A binder for this site on the Hpt domain-containing protein from Magnetococcales has a mixed surface to satisfy. Its helices present greasy side chains, which favor burial, beside arginines and other polar groups, which are costly to take out of water without a partner.

Target sequence: MTEEADTLQVHIDQELAEIIPSYLENRHKDILRLTDLLAKRDFETMRVLGHRMKGSGAGYGLEEVSHIGAAMEQAARNQQPEILSTLIQDLVRYLERLEIVYT

Starting binder: SSGMDFLEHYQDLVDGMASDNPVLKQGAIDDFKDFYLLARLEGQKKTLEKIKEYQGEDSELGKIIRDIIAKI

Here is the predicted structure of the unmutated complex.
């Protein structure tokens, strides 16, 4: 998995501690969905999933999920499979390197 | 604050749960529990912040609230 030197620390309010693991698990499910959808060139479904991630990430203190979601929505709208492939990998790397510090 | 438009995201999830697209439907169902718990926490936080604001007022209402909270 990730080397500790490559971790990305994110500080999240401790009151969210019971929610964040489930939210992250659902983003891993989204990675699987997006990978399959890209193989099928189902850009409209990818656009909706991207829009949903855009709308949720910041609310859980995970701004990068919102940024990737916004870019994914735009790339899917424009039917840009190479950009979409890069964004899926960006999400994979983000989740792999994520280290949450509850405060 | 959270940085989420709660009503917009709620509508996105409801639209997904009503969708004929099984991927969008299941994704929205998966996300709804997290959203519900987040919205509940934010509502509790906003209510407590408002109570704290009134608790600090030099008024009859403020005195009543301070008296109640002092007994908890």
């Amino acid at each position: 998995m990730t080397e500790e030197a490559d971790t990305l620390q994110v500080h999240i309010d401790q009151e969210l501690a019971e929610i964040i693991p489930s939210y992250l698990e659902n983003r891993h499910k989204d990675i699987l969905r997006l990978t399959d959808l890209l193989a099928k060139r189902d850009f409209e479904t990818m656009r909706v999933l991207g829009h949903r991630m855009k709308g949720s990430g910041a609310g859980y203190g995970l701004e990068e999920v919102s940024h990737i979601g916004a870019a994914m929505e735009q790339a899917a709208r424009n039917q840009q499979p190479e950009i979409l492939s890069t964004l899926i990998q960006d999400l994979v790397r983000y989740l792999e390197r994520l280290e949450i510090v509850y405060t | 604050s959270s940085g989420m438009d709660f009503l917009e995201h709620y509508q996105d999830l409801v639209d997904g749960m009503a969708s004929d697209n099984p991927v969008l439907k299941q994704g929205a169902i998966d996300d709804f529990k997290d959203f519900y718990l987040l919205a509940r926490l934010e509502g509790q936080k906003k209510t407590l912040e408002k109570i704290k604001e009134y608790q600090g007022e030099d008024s009859e209402l403020g005195k009543i609230i301070r008296d109640i909270i002092a007994k908890i």

Every structure and effect on binding described here is computed, not measured. Each round mutates the baseline, the best design so far, and because mutations come in groups, an outcome belongs to the whole group.

## Round 1: L24Y, A28Y, D31Y

These mutations in the binder's second helix rank far lower than the starting design. Originally, binder Leu24 nestles against target Thr45, Val48 and Leu49, Ala28 grazes target Arg52, and Asp31 forms a salt bridge with target Arg27. The variant cannot be placed reliably, perhaps because the added rings crowd the interface.

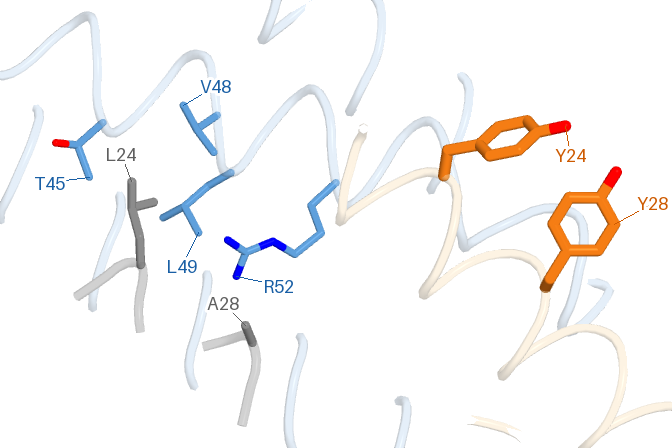
L24Y and A28Y, overlaid on the baseline pose near target Thr45, Val48, Leu49 and Arg52, with old side chains gray, new ones orange and target residues blue. Dashes in these pictures mark polar contacts in a single prediction; the text counts only contacts that most of the models share.

## Round 2: D12R, D31N, F35V

This set is predicted to be very harmful. Binder Arg12 keeps the hydrogen bond to target His51, and Val35 the backbone bond to target Tyr60. Asn31, however, reduces the salt bridge with target Arg27 to a hydrogen bond, and binder Met4 leaves target Gly59 and Tyr60. Either loss could matter.

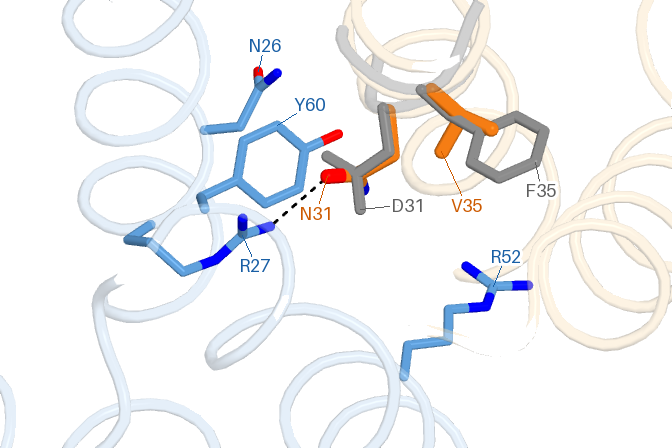
D31N and F35V with target Asn26, Arg27, Arg52 and Tyr60.

## Round 3: L13Y, V23M, D34Y

The variant ranks much lower. In the second helix, Tyr34 still lies against target Ile19 and Tyr60 but gives up aspartate's hydrogen bonds to target Ser22, Asn26 and Tyr23; the ring may fit poorly here. Binder Met23 trades target Thr45 for Leu37, while binder Tyr13 finds no lasting partner.

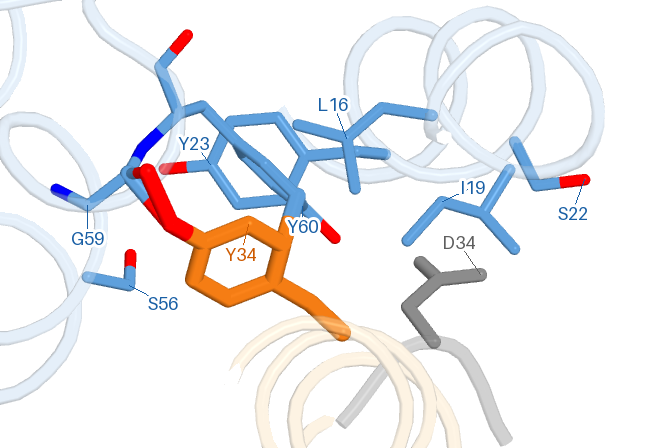
D34Y with target Ile19, Ser22, Tyr23 and Tyr60.

## Round 4: L13K, N21D, L37T

A large drop in rank follows. Asp21, in a binder loop, retains the hydrogen bond to target Thr45 but brings negative charge near target Asp42, a plausible repulsion. Binder Thr37 offers target Ile19 less hydrocarbon than leucine does, and binder Lys13 merely brushes target Ser56.

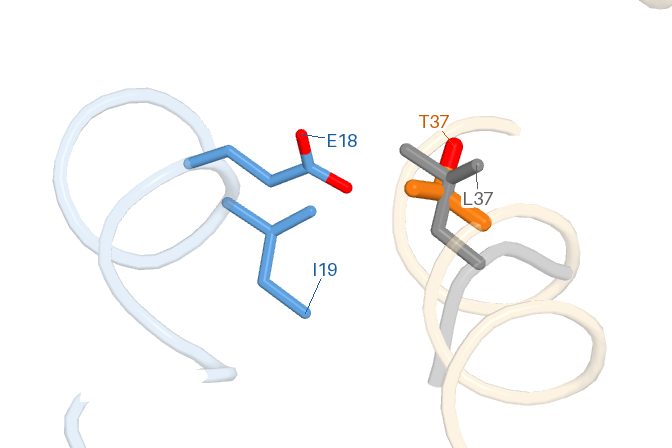
L37T with target Glu18 and Ile19.

## Round 5: L24V, A28V, K45Y

Together these are predicted to be strongly harmful. The shorter binder Val24 reaches target Thr45 and Val48 but not Leu49, and its backbone bond to target Arg52 disappears. Binder Val28 and third-helix Tyr45 add no firm contact. Binder Met4 also loses target Ser56, Gly59 and Tyr60, suggesting a wider disturbance.

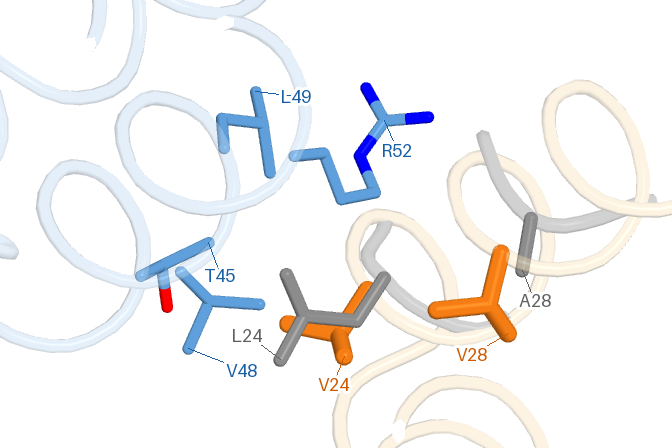
L24V and A28V with target Thr45, Val48, Leu49 and Arg52.

## Round 6: D12N, A28E, L38P

This combination ranks far lower, with no dependable binding arrangement. In the baseline, binder Asp12 bonds to target His51, Ala28 sits near target Arg52, and Leu38 covers target Gly59 and Tyr60. Proline lacks a backbone amide hydrogen and might distort the second helix here.

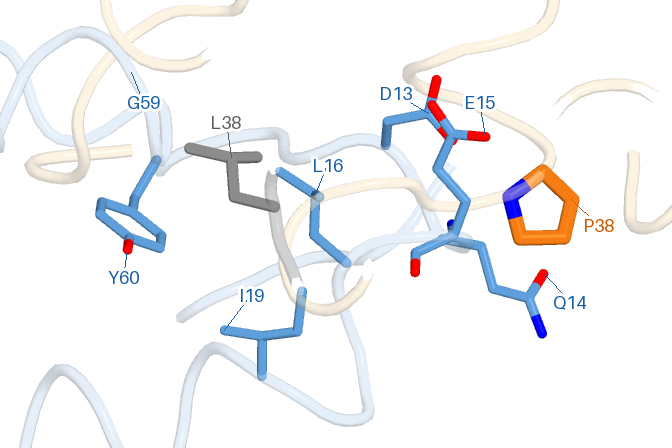
L38P, overlaid on the baseline pose near target Leu16, Ile19, Gly59 and Tyr60.

## Round 7: V23Y, D34E, F35Y

These changes rank higher and become the baseline. Binder Tyr23 leaves target Thr45, lies along target Arg33, Asp36 and Leu37, and hydrogen-bonds to target Asp36 and Lys40. A ring with a hydroxyl plausibly suits such mixed surroundings. Binder Glu34 preserves the bonds to target Ser22 and Asn26, and Tyr35 the backbone bond to target Tyr60. Binder Asp31 also gains a bond to target Asn26.

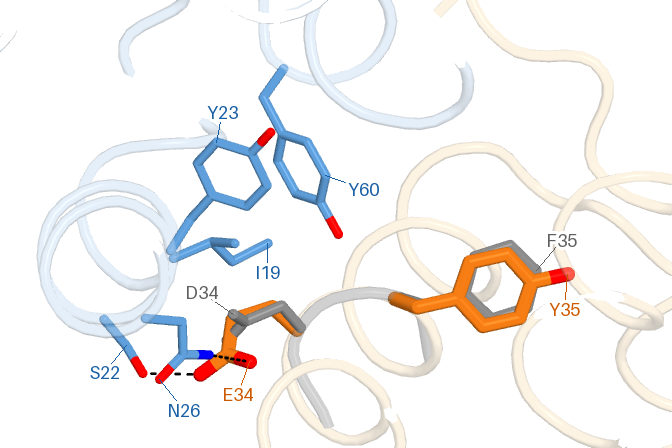
D34E and F35Y with target Ile19, Ser22, Tyr23, Asn26 and Tyr60.

## Round 8: Y35E, L37N, L38E

The prediction is severe harm, and no trustworthy pose emerges. Baseline Tyr35 and Leu38 meet target Tyr60, while the binder's Leu37 rests on target Ile19. Putting charged and polar groups against this greasy patch probably makes burial too costly.

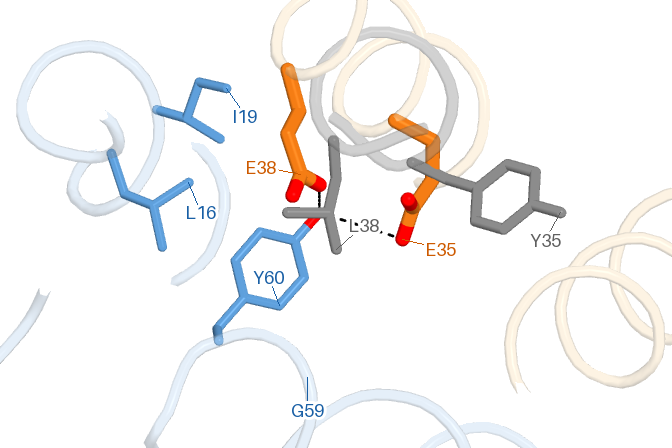
L38E and Y35E with target Leu16, Ile19, Gly59 and Tyr60.

## Round 9: N21S, E34K, L38N

This variant ranks far below the baseline, and its placement is uncertain. It shortens the binder residue bonded to target Thr45, reverses the charge beside target Ser22 and Asn26, and makes the leucine on target Tyr60 polar. Any of these could contribute.

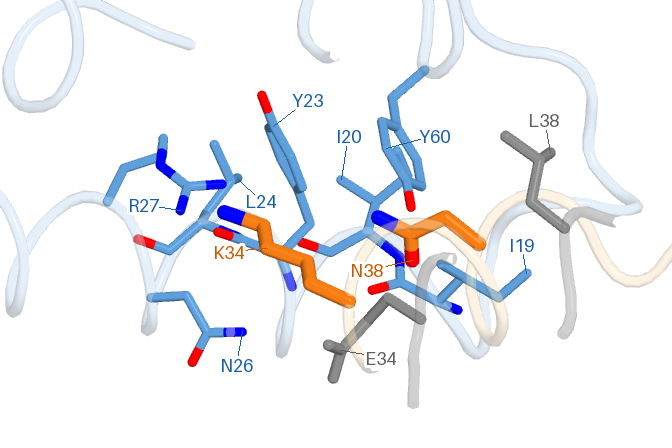
E34K and L38N, overlaid on the baseline pose near target Ile19, Tyr23, Asn26 and Tyr60.

## Round 10: G3K, G27I, E34N

The design ranks lower. Binder Ile27 gains contact with target Arg33 and Leu49, but Asn34 loses target Tyr23 and the bond to target Asn26. In the opening loop, Lys3 abandons glycine's light touch on target Ala58 and Gly59. Filling space evidently does not guarantee a net gain.

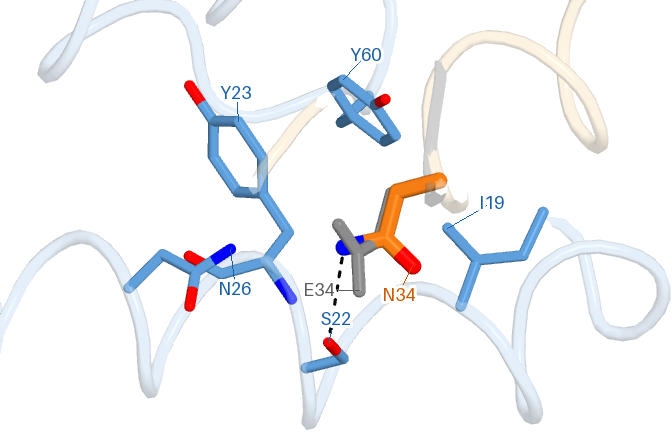
E34N with target Ile19, Ser22, Tyr23, Asn26 and Tyr60.

## Round 11: H9Q, Y23E, L24I

These mutations are predicted to be harmless, ranking about level, and the baseline stays. Binder Glu23 replaces the ring's contacts with a salt bridge to target Arg33, though it sits near like-charged target Asp36. Binder Gln9 only skims target Arg52, Gly55 and Ser56. Binder Ile24 loses target Leu49 and the Arg52 backbone bond, as valine does, so those losses alone seem insufficient to explain round 5.

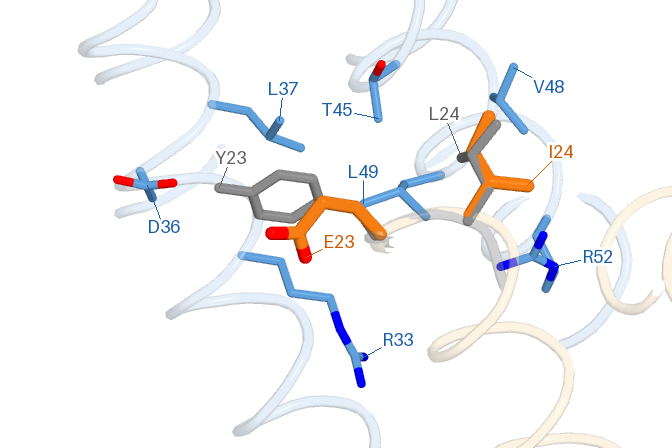
Y23E and L24I with target Arg33, Asp36, Thr45, Val48 and Leu49.

## Round 12: G16Q, A28M, L38M

The ranking falls steeply. Binder Gln16 gains a hydrogen bond to target Arg52, which Met28 hardly touches, and Met38 reaches target Leu16 as well as Tyr60. Yet binder Met4 comes away from target Ser56, Gly59 and Tyr60, which may outweigh the gains.

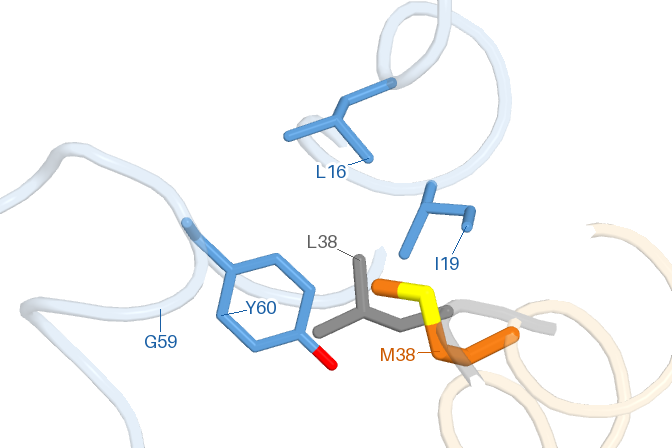
L38M with target Leu16, Ile19, Gly59 and Tyr60.

## Round 13: S1D, D30E, K33N

This group is predicted to be harmful. Binder Glu30 keeps the salt bridge to target Arg33 and adds one to target Lys29. Binder Asn33 loses a faint contact with target Ser22, and position 1 remains unengaged. The contacts do not explain the decline.

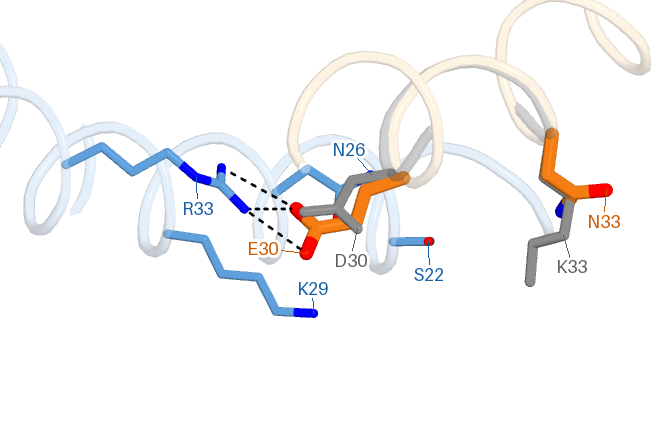
D30E and K33N with target Ser22, Asn26, Lys29 and Arg33.

## Round 14: L24F, L37F, L41M

These second-helix changes rank much lower. Binder Phe24 misses target Leu49, Phe37 finds no partner beyond target Ile19, and Met41 loosens leucine's contact with target Glu15 and Leu16. Binder Asn21 also loses its bond to target Thr45. All the replacements are hydrophobic, so shape is the likelier problem.

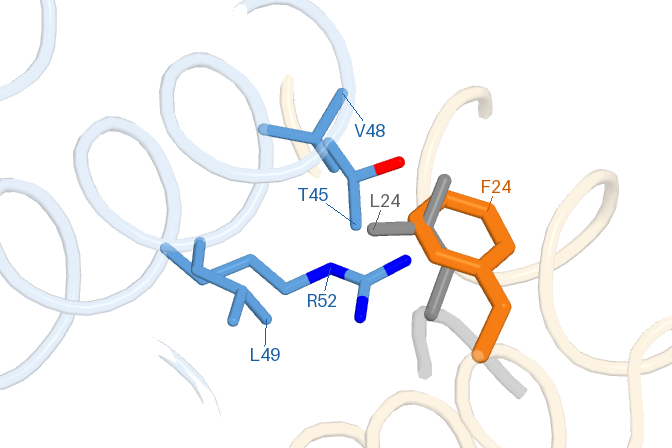
L24F with target Thr45, Val48, Leu49 and Arg52.

## Round 15: H9N, L38A, E42I

Substantial harm is predicted. In the first helix, Asn9 bonds to the backbone of target Gly55 but surrenders histidine's packing on target Arg52 and Ser56. Binder Ala38 still meets target Tyr60, presumably covering less of it, and Ile42 only grazes target Glu15 and Leu16.

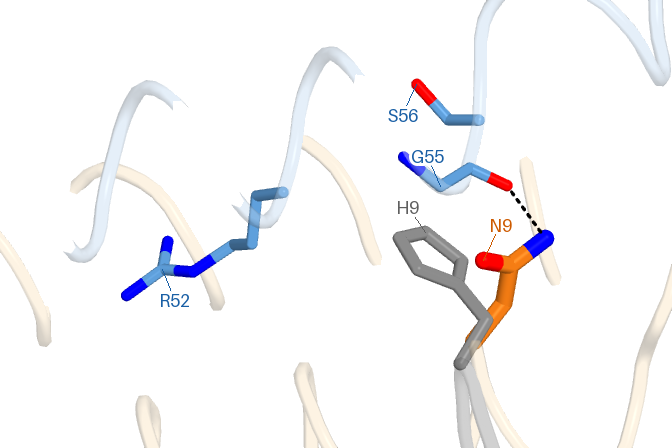
H9N with target Arg52, Gly55 and Ser56.

## Round 16: H9F, D12L, L24R

The result ranks far lower. Binder Phe9 disengages, and Leu12 cannot make aspartate's hydrogen bond to target His51. Binder Arg24 loses target Val48 and Leu49, whose hydrocarbon probably suits a charge poorly. Binder Met4 detaches again, although Asp31 gains a salt bridge to target Arg52.

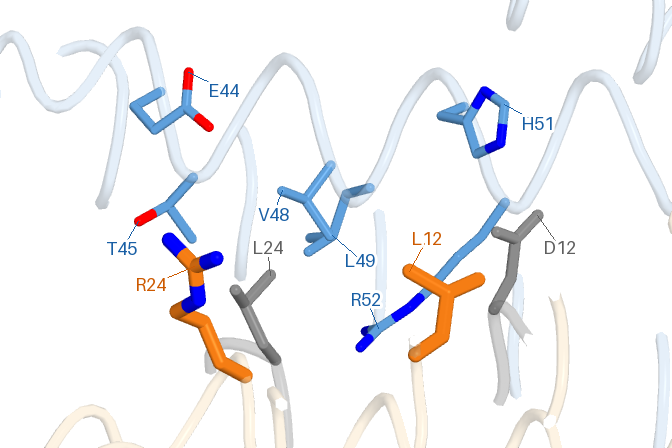
L24R and D12L with target Thr45, Val48, Leu49, His51 and Arg52.

## Round 17: Y10L, Y23V, E34P

This set is predicted to be helpful and becomes the baseline. Binder Val23 returns to target Arg33 and Thr45, while position 10 makes no steady target contact before or after. Binder Pro34 drops target Ile19 and the bonds to Ser22 and Asn26, but keeps target Tyr23 and Tyr60; its compact ring may suit these aromatics. Binder Asp30 gains a salt bridge to target Lys29. Position 34's side-chain hydrogen bonds thus appear dispensable, so their loss need not explain rounds 3 and 10.

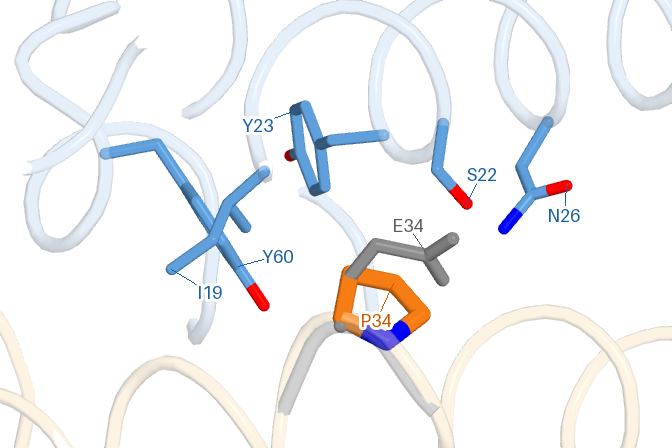
E34P with target Ile19, Ser22, Tyr23, Asn26 and Tyr60.

## Round 18: Q26Y, D31Y, L38Y

These mutations rank far lower. Binder Tyr26 stays marginal to target Arg33. Binder Tyr31 gains target Arg52 and Met53 but sacrifices the Arg27 salt bridge, and Tyr38 spreads onto target Leu16, Ile19 and Gly59. Meanwhile binder Leu24 loses target Leu49 and Pro34 loses target Tyr60, suggesting that the rings displace their neighbors.

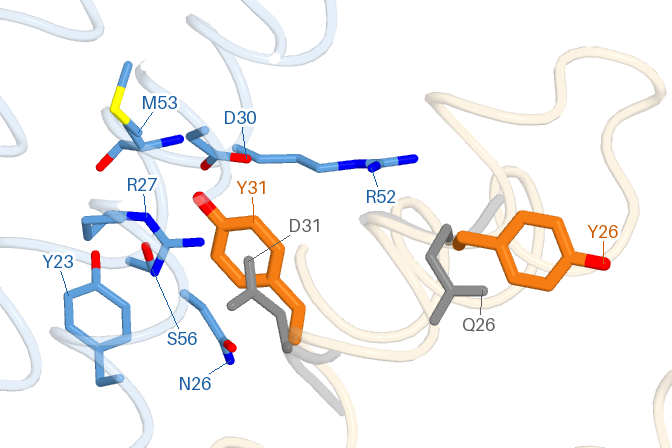
D31Y and Q26Y with target Asn26, Arg27, Arg52 and Met53.

## What the target wants

The best design is that of round 17, carrying Y10L, E34P and F35Y relative to the start. It ranks far higher than the starting binder and has a confidently predicted interface.

Final binder: SSGMDFLEHLQDLVDGMASDNPVLKQGAIDDFKPYYLLARLEGQKKTLEKIKEYQGEDSELGKIIRDIIAKI

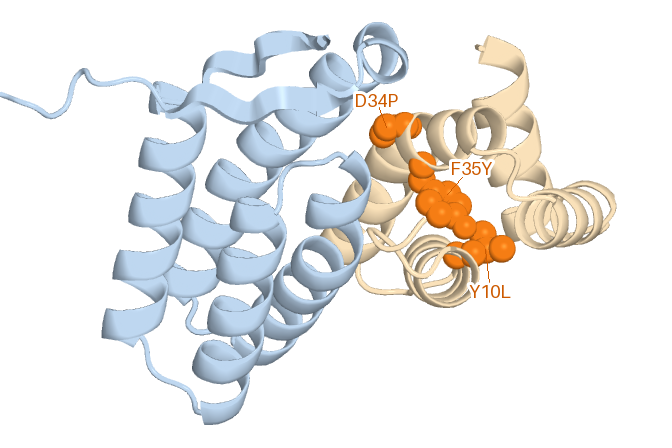
The final complex, with the target pale blue, the binder pale orange and side chains that differ from the start as orange spheres.

The predictions favor a second helix with moderately sized hydrophobic anchors: binder Leu24 on target Thr45, Val48 and Leu49, with isoleucine tolerated, and binder Leu37, Leu38 and Leu41 along target Ile19, Tyr60 and Leu16. Between them, acidic binder Asp30 and Asp31 answer target Lys29, Arg33 and Arg27. Binder position 34 accepts proline or an acid against target Tyr23 and Tyr60, while position 23 accommodates varied side chains. Binder Met4 on target Ser56, Gly59 and Tyr60, Asp12 at target His51 and Asn21 at target Thr45 complete the interface.

The predictions argue against aromatic rings or charges at binder positions 24 and 38, polar groups at 37, removing the acid at 31, and changes that dislodge Met4. Since no mutation is tested alone, these preferences remain inferences from recurring patterns.